# Questions and answers on a two-helix binder for an SMI1-KNR4 cell-wall domain

Which part of the target does the binder cover? It covers a patch that mixes greasy side chains, exposed backbone and charged groups, so a good partner has to offer several kinds of chemistry at once. The target is an SMI1-KNR4 cell-wall protein from the Terrabacteria group, and the sequence shown may be one domain of it. The binder is a minibinder whose helix 1 and helix 2 both lie against this patch.

Target sequence: MSKIVSKISAMRSFKGMMPATDEQITTAEQRLGVQFSPEYREYLSAYGAASVFGHELTGICTLSRLNVIEVTISERVDNPSVPLNWYVIEETHIDSIVIWQTETGEIFQSIPNMPPLKLCDSLSEYIDL

Starting binder sequence: SRREQIIRRTRRLWSKLARFPPDAFLLFALYSFLEEAEEEFPDDEDLLEFLEEVRRAVASPGLDHRRFERAYERIRRR

Backbone model:
């Protein structure tokens, strides 16, 4: 069992949605022009999308506000300095702070008109912030 | 700190309730989070008061934004 799945499933305030298929994941990568990190791919495969201890993470799901494709496309418009190979893992909805992940798993935050700031090295670390 | 995380994440959840039509997933995320936070800090009177005010604000028809904002400003000072 992967580190991120083991961590999330053990946390109390956890709720997952429907596991995403490999086809759905690959389609999302193609539509966004990204490669999901191995960690995020495992997370999508296990849950589709999930909430945990007040985090609502993006994923592959029917809620537009949490759909990684819709959210990433929308936030790229407002955050043009963010590399096009990053994808959104959480919108905070406070001060326009958006949380992104790279293909190698690093986590960055963005605010419009500012350079992105690295927060940590993995989704597993991010959910503890 | 964990206390600061709880206050910050409560604000994030409230901002979503103010922006989007409520859905079962968002409400579950909020109520389960509030319950866990209350259990984690059973002796933090100021934090427990804040979390109770959040519950009251959410339970009000149409959301009580004024109640939430007052509670949030108070806990930020403590």
């Amino acid at each position: 069992m992967s580190k991120i799945v083991s961590k999330i499933s053990a946390m109390r305030s956890f709720k997952g949605m429907m596991p995403a298929t490999d086809e759905q994941i690959t389609t999302a990568e193609q539509r966004l022009g990204v490669q999901f990190s191995p960690e995020y791919r495992e997370y999508l495969s296990a849950y589709g999308a999930a909430s945990v201890f007040g985090h609502e993470l993006t994923g592959i799901c029917t809620l537009s506000r949490l759909n990684v494709i819709e959210v990433t496309i929308s936030e790229r418009v407002d955050n043009p300095s963010v590399p096009l190979n990053w994808y959104v893992i959480e919108e905070t909805h406070i001060d326009s702070i958006v949380i992104w992940q790279t293909e190698t798993g690093e986590i960055f935050q963005s605010i419009p008109n500012m350079p992105p700031l690295k927060l940590c090295d993995s989704l597993s670390e991010y959910i503890d912030l | 700190s964990r206390r600061e995380q709880i206050i910050r994440r409560t604000r994030r959840l409230w901002s979503k309730l103010a922006r989007f039509p409520p859905d079962a997933f968002l409400l579950f995320a909020l109520y389960s989070f509030l319950e866990e936070a209350e259990e984690e800090f059973p002796d933090d009177e100021d934090l427990l008061e804040f979390l109770e005010e959040v519950r009251r604000a959410v339970a009000s028809p149409g959301l009580d934004h004024r109640r939430f904002e007052r509670a949030y400003e108070r806990i930020r000072r403590r």

How does the starting design sit there? From helix 1, the binder's I6 touches target F53, R9 reaches backbone around target F53, I127 and L129, and K16 pairs with target E56. From helix 2, F25 fills a largely greasy pocket formed by target K15, M17, A50, S51, L63 and L66, while E35 and E39 form salt bridges with target R12. Between the helices, F20 rests on target R65 and H93.

Every structure here, and every gain or loss in binding, is what a computational model predicts; none of it was observed in an experiment.

## L13F

What if the leucine at position 13, in the middle of helix 1, becomes the larger, aromatic phenylalanine?

Result: predicted affinity is lower, so L13 stays. Both side chains touch target G54, so the swap adds no new partner. Elsewhere, the binder's R9 loses its hydrogen bond to the backbone of target I127. The extra bulk may disturb the neighboring fit, though that is an inference.

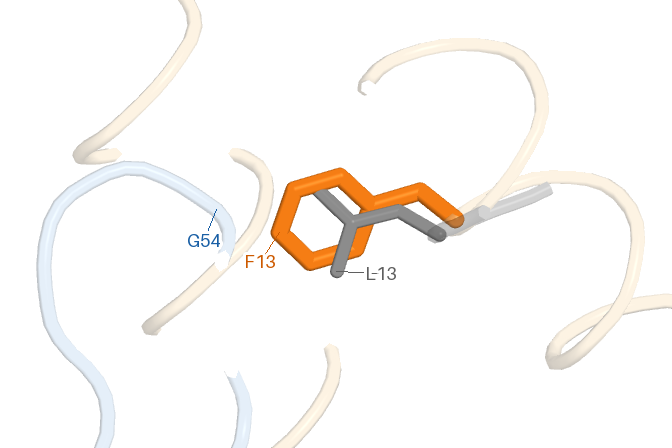
Close-up of L13F with target G54; the old side chain is gray, the new one orange and the target blue. Only one of the repeated predictions is pictured each time, with dashes for its possible hydrogen bonds; the text goes by what most predictions agree on, which may be fewer bonds.

## F33Y

Does helix 2 gain from a tyrosine at position 33, which amounts to adding one hydroxyl to the phenylalanine?

Result: the swap is disfavored by the calculation, and F33 is kept. Y33 still packs against target F53 and G54, but the binder's I6 no longer touches F53. The new hydroxyl finds no hydrogen bond on the target, which may be why the added polarity brings no benefit.

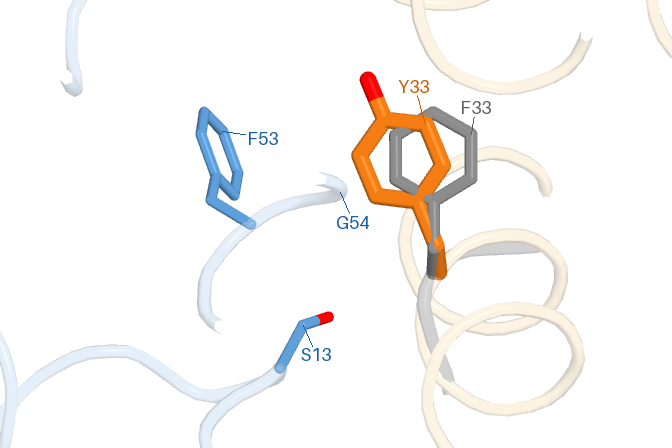
Close-up of F33Y with target S13, F53 and G54.

## K16R/P42E

What happens when K16 on helix 1 becomes arginine while P42, in a loop, becomes glutamate?

Result: predicted affinity is higher, and both swaps enter the best design so far. K16 had a salt bridge with target E56 and packed on H93, with the like charge of target R65 close by. R16 keeps the E56 and H93 contacts, adds a salt bridge with target E90 and bonds to the backbone of E91. Position 42 has no steady target contact before or after. Arginine's broader charged group probably suits this acidic corner, but the two swaps were not tested apart.

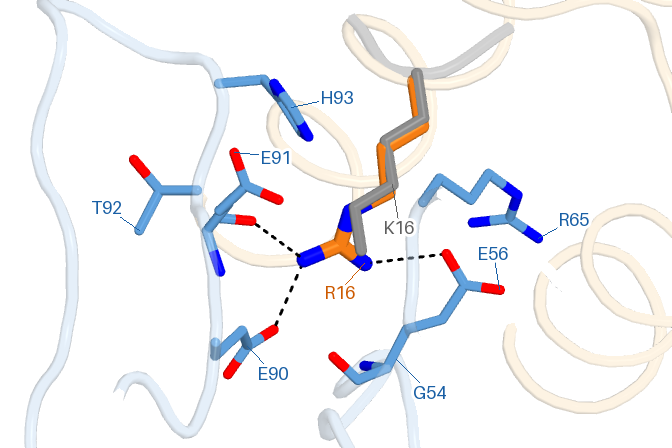
Close-up of K16R with target G54, E56, R65, E90, E91, T92 and H93.

## L26H

Can a histidine replace L26, near the start of helix 2?

Result: predicted affinity is much lower, and the leucine remains. L26 packs on target R65, whereas H26 turns to target E56, touching it and forming a hydrogen bond. The binder's D23 also loses its contact with target L63. Giving up a greasy side chain for a polar one may cost more than the new bond returns.

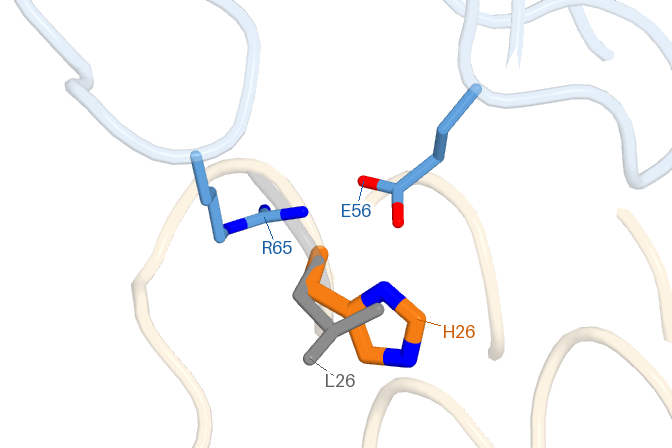
Close-up of L26H with target E56 and R65.

## Q5R/F20K

How does the design respond when Q5 on helix 1 becomes arginine and F20, in the loop between the helices, becomes lysine?

Result: the calculation strongly disfavors this mutant, so neither swap is carried forward. R5 keeps the hydrogen bond to the backbone of target D128 and the packing on L129, and also packs on D128. K20 keeps target R65 but loses H93. The binder's L26 and S32 lose contacts too. Lysine places a positive charge beside the positive R65, a plausible cost, although this pair cannot show which swap does the harm.

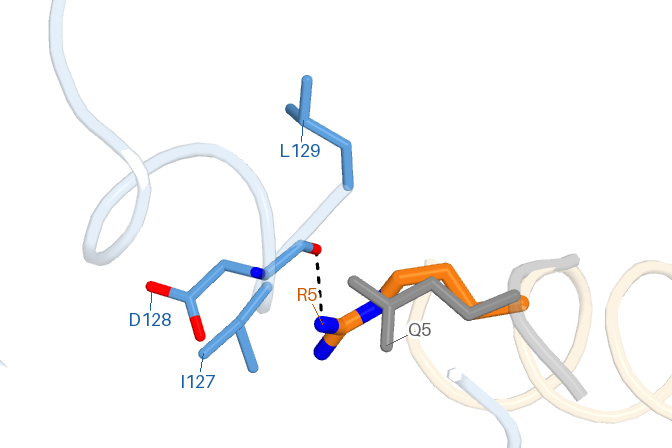
Close-up of Q5R with target I127, D128 and L129.

## F20M

Would methionine, greasy and flexible but not aromatic, serve at position 20?

Result: predicted affinity is lower, and F20 stays. The phenylalanine packs on both target R65 and H93; M20 holds only R65. The binder's L26 also loses its contact with R65. A flat aromatic ring may simply suit this pair of target residues better than a flexible chain.

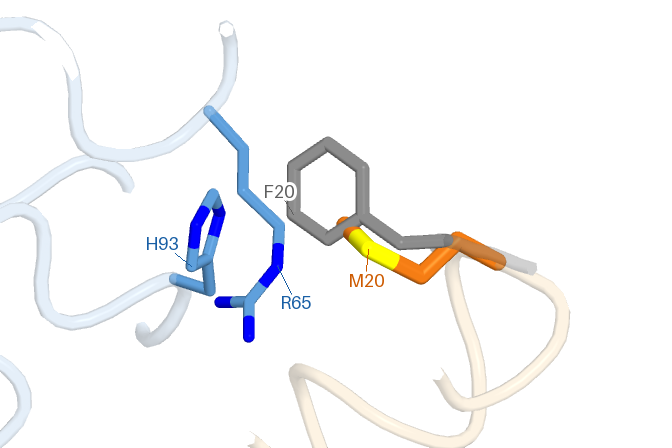
Close-up of F20M with target R65 and H93.

## I6A

How much does the isoleucine at position 6, on helix 1, matter if it is cut back to alanine?

Result: a great deal, since predicted affinity falls sharply; I6 is retained. The isoleucine packs on target F53, and A6 has no steady contact with the target. The backbone hydrogen bond from the binder's S32 to target S13 also disappears, while E36 gains packing on S13. The likely reason is lost greasy contact with F53.

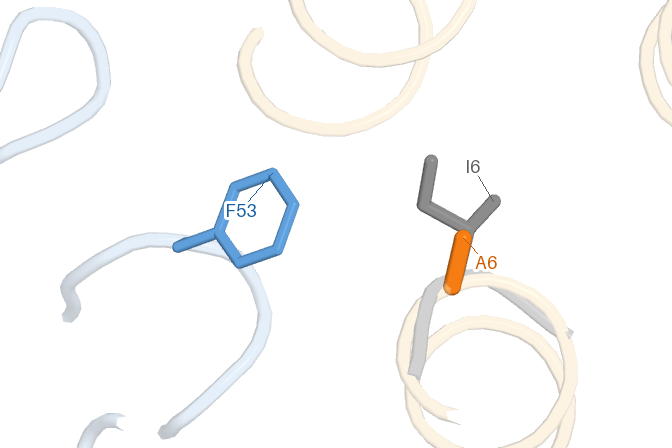
Close-up of I6A with target F53.

## L26D

What does an aspartate do at position 26 on helix 2, with target R65 nearby?

Result: this mutant is strongly disfavored by the calculation, and L26 is kept. D26 does form a salt bridge with target R65, but it also sits near the like charge of target E56. The binder's D23 loses packing on target L63, and R16 now lies close to R65, positive beside positive. The repulsion from E56 may offset the new salt bridge.

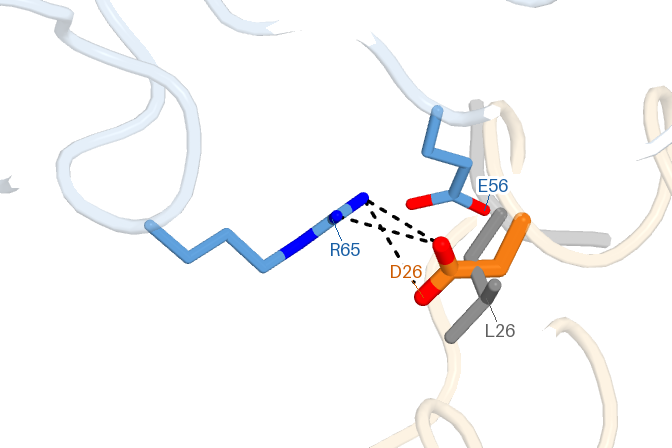
Close-up of L26D with target E56 and R65.

## A29S

Is there use for a small hydroxyl at position 29, on helix 2?

Result: yes, predicted affinity is higher, and S29 joins the best design so far. A29 only packs on target E56; S29 keeps that contact and adds hydrogen bonds to target S51 and E56. The binder's R16 gains a bond to the backbone of target G54 but comes close to R65, and L26 loses its packing on R65. The inference is that serine meets polar partners that alanine cannot.

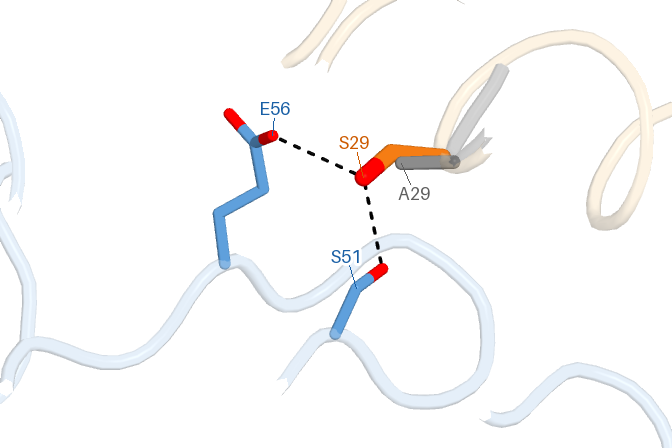
Close-up of A29S with target S51 and E56.

## S32G

What if S32 on helix 2 loses its side chain altogether and becomes glycine?

Result: predicted affinity drops by a large margin, so the serine stays. The backbone hydrogen bond to target S13 survives, but the side-chain packing there goes. The binder's R16 loses its bond to the backbone of target G54, and F28 loses target F14, while R9 gains packing on G54. Glycine tends to loosen helices, which may explain the wider changes.

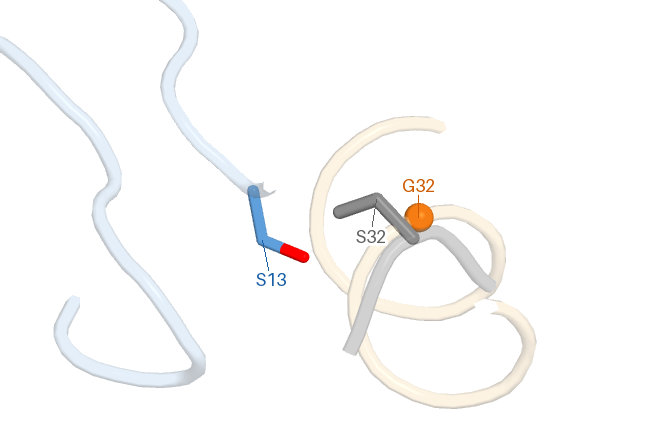
Close-up of S32G with target S13.

## A37H/E39Q

How does helix 2 fare with a histidine at position 37 and a neutral glutamine at position 39?

Result: the calculation disfavors the pair heavily, and both original residues remain. A37 only grazes target F53, and H37 packs on it more fully. E39 has a salt bridge with target R12, and Q39 has no steady contact. On helix 1, the binder's Q5, I6 and R9 each lose a contact. Losing the charge pair is a likely cost, but the blame cannot be divided between the swaps.

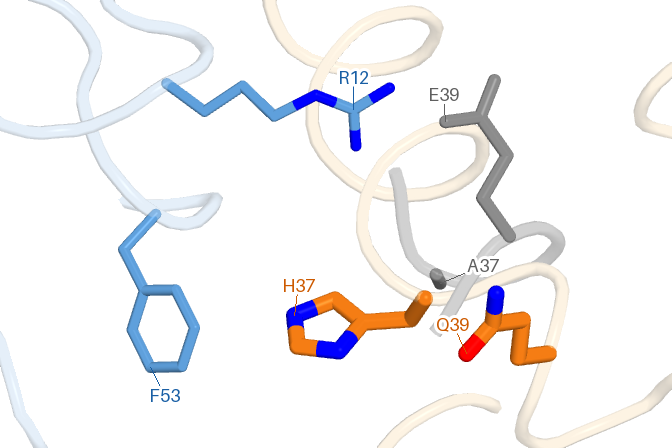
Close-up of A37H and E39Q with target R12 and F53.

## F20L

Does leucine, a compact greasy residue, do the job at loop position 20?

Result: predicted affinity is lower, and F20 holds its place. L20 packs on target H93 but not on R65, whereas the phenylalanine reaches both. The binder's S32 also loses its packing on target S13. Leucine is smaller and lacks the aromatic ring, so it probably cannot cover both residues.

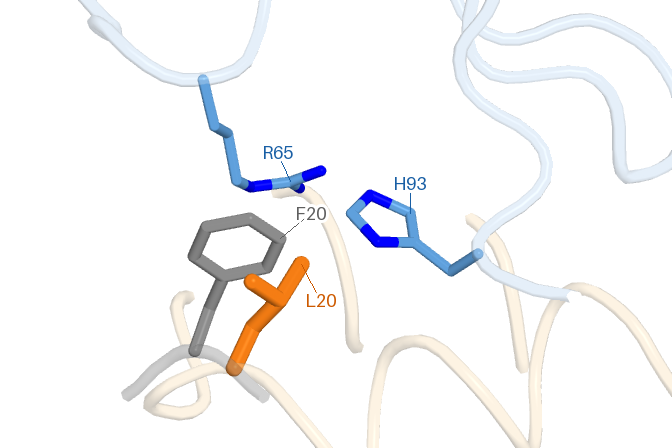
Close-up of F20L with target R65 and H93.

## F28I

Can a branched isoleucine stand in for F28 on helix 2?

Result: it is disfavored by the calculation, so F28 is kept. The phenylalanine packs on target F14 and K15, while I28 keeps only K15. The binder's S32 loses packing on target S13 as well. The smaller side chain presumably leaves F14 uncovered.

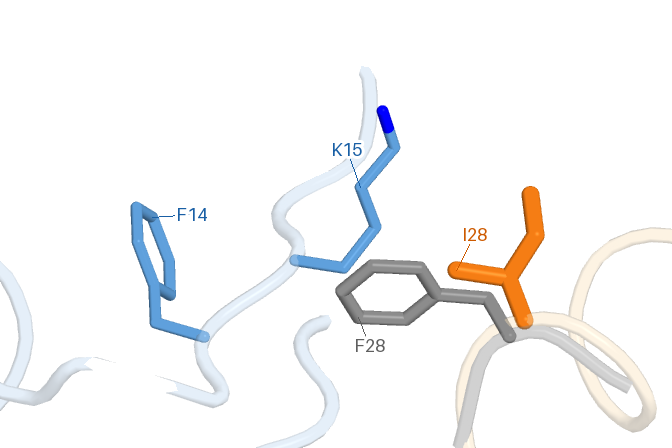
Close-up of F28I with target F14 and K15.

## R9I

What becomes of the interface if R9, a charged residue on helix 1, turns into greasy isoleucine?

Result: predicted affinity is higher, and I9 enters the best design so far. The swap gives up hydrogen bonds to target H55 and to the backbone of F53, I127 and L129. In return, I9 packs on target G54 and H55. The binder's Q5 gains packing on F53 and a bond to the backbone of L129, and R12 gains a bond to H55. Perhaps a greasy residue fits here without the cost of burying a charge.

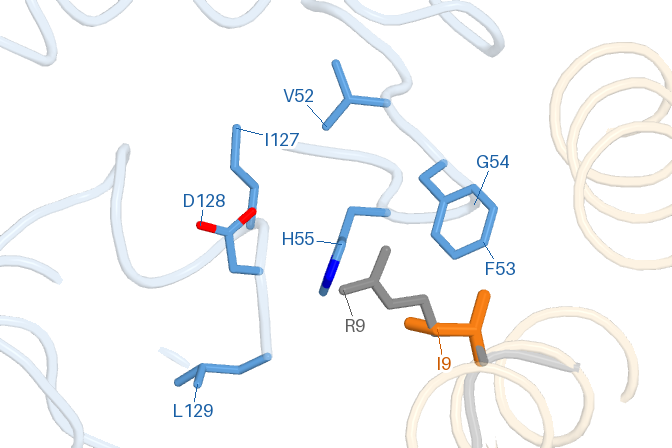
Close-up of R9I with target V52, F53, G54, H55, I127, D128 and L129.

## L13F beside I9

With I9 now nearby, does phenylalanine at position 13 on helix 1 fare differently?

Result: predicted affinity is much lower, and L13 stays again. L13 only grazes target G54, and F13 packs on it properly. Yet the binder's S29 loses its contacts with target E56, and F28 loses F14, while L26 regains R65. The larger ring may push the helices out of their best fit.

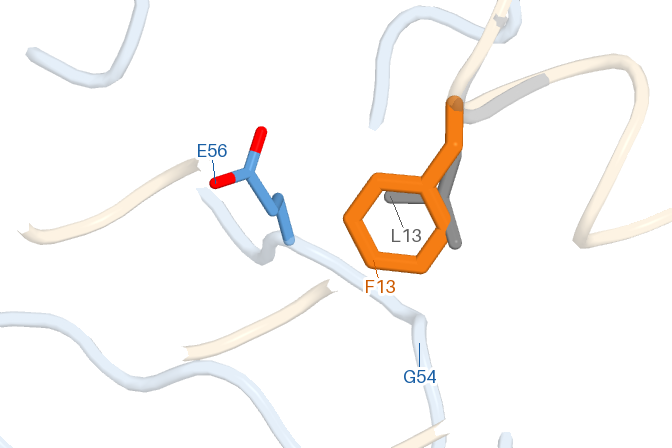
Close-up of L13F with target G54 and E56.

## F25R/S29T

What if F25 becomes arginine and S29 becomes threonine, both on helix 2?

Result: the mutant is strongly disfavored by the calculation, and both residues revert. F25 fills the pocket of target K15, M17, A50, S51, L63 and L66, and S29 bonds to S51 and E56. The model places neither new side chain reliably, so no new contacts can be read. A charge in a largely greasy pocket is a likely problem, but threonine's share is unknown.

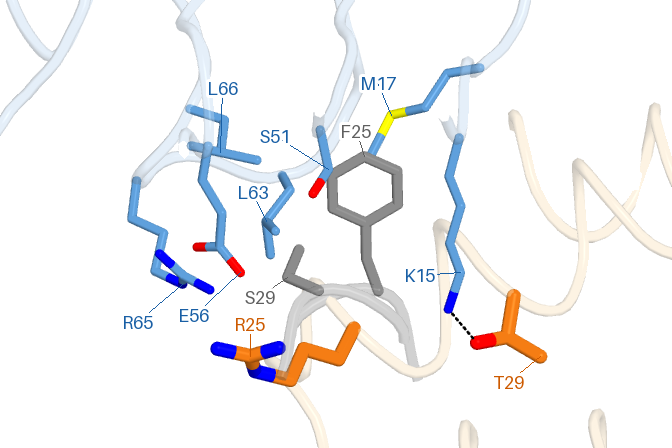
Close-up of F25R and S29T with target K15, M17, S51, E56, L63, R65 and L66.

## A37S

Does a serine at position 37 on helix 2 change anything by itself?

Result: hardly, as predicted affinity is about the same, and A37 is kept. Either residue makes only slight contact with target F53. The binder's Q5 loses its hydrogen bond to the backbone of target D128, with no clear effect on the prediction.

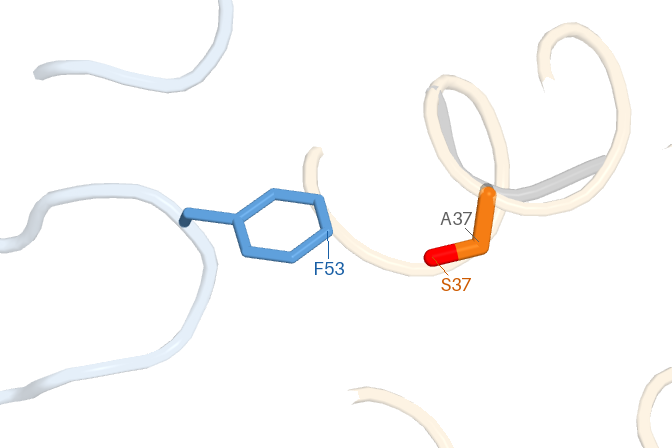
Close-up of A37S with target F53.

## Q5R

And Q5R on helix 1, this time without a change at position 20?

Result: predicted affinity is essentially unchanged, and Q5 remains. R5 keeps its partner's contacts with target F53, D128 and L129, adding packing on D128 and a hydrogen bond to the backbone of I127. The binder's R2, however, loses F53. The gains and the loss may roughly cancel.

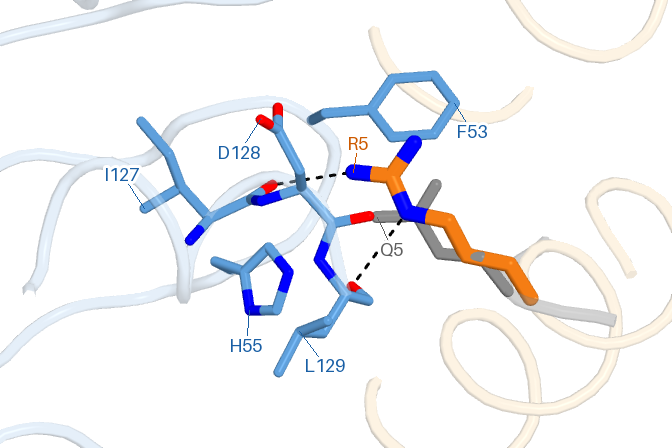
Close-up of Q5R with target F53, H55, I127, D128 and L129.

## The final design

Which design comes out on top? It is the one carrying R9I, K16R, A29S and P42E, and its predicted affinity is far higher than that of the starting design.

Final binder sequence: SRREQIIRITRRLWSRLARFPPDAFLLFSLYSFLEEAEEEFEDDEDLLEFLEEVRRAVASPGLDHRRFERAYERIRRR

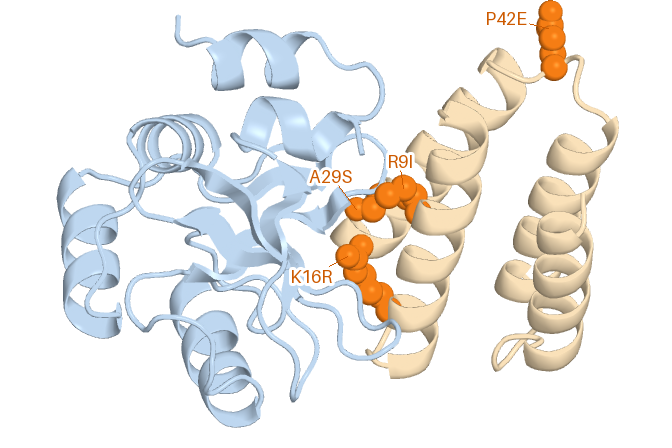
The whole final complex, with the target pale blue, the binder pale orange and the side chains that differ from the start shown as orange spheres.

## What does this target want from a binder?

The predictions favor greasy side chains where the target is greasy. I6 should keep its cover on target F53, and isoleucine suits position 9 beside G54 and H55. At position 33, phenylalanine is preferred to tyrosine. Size matters too: position 13 favors leucine over phenylalanine in both settings tried.

Aromatic rings are favored at 20, over target R65 and H93, and at 28, over F14 and K15. Phenylalanine also looks right for the pocket at 25, though arginine was tried there only alongside another swap. Position 26 favors leucine over histidine or aspartate, even though its contact with R65 comes and goes, so contacts alone do not fully explain that preference.

Polar groups help where they find partners. Serine at 29 meets target S51 and E56, and serine at 32 is favored over glycine. Arginine at 16 faces the acidic E56 and E90, though its benefit was seen only together with P42E. An acid at 39 probably matters for target R12, with the same kind of doubt.

Positions 5 and 37 look tolerant of the single swaps tried. What to avoid, on these predictions, is trimming the greasy contacts, crowding position 13, or assuming that a new hydrogen bond or salt bridge will repay a lost fit.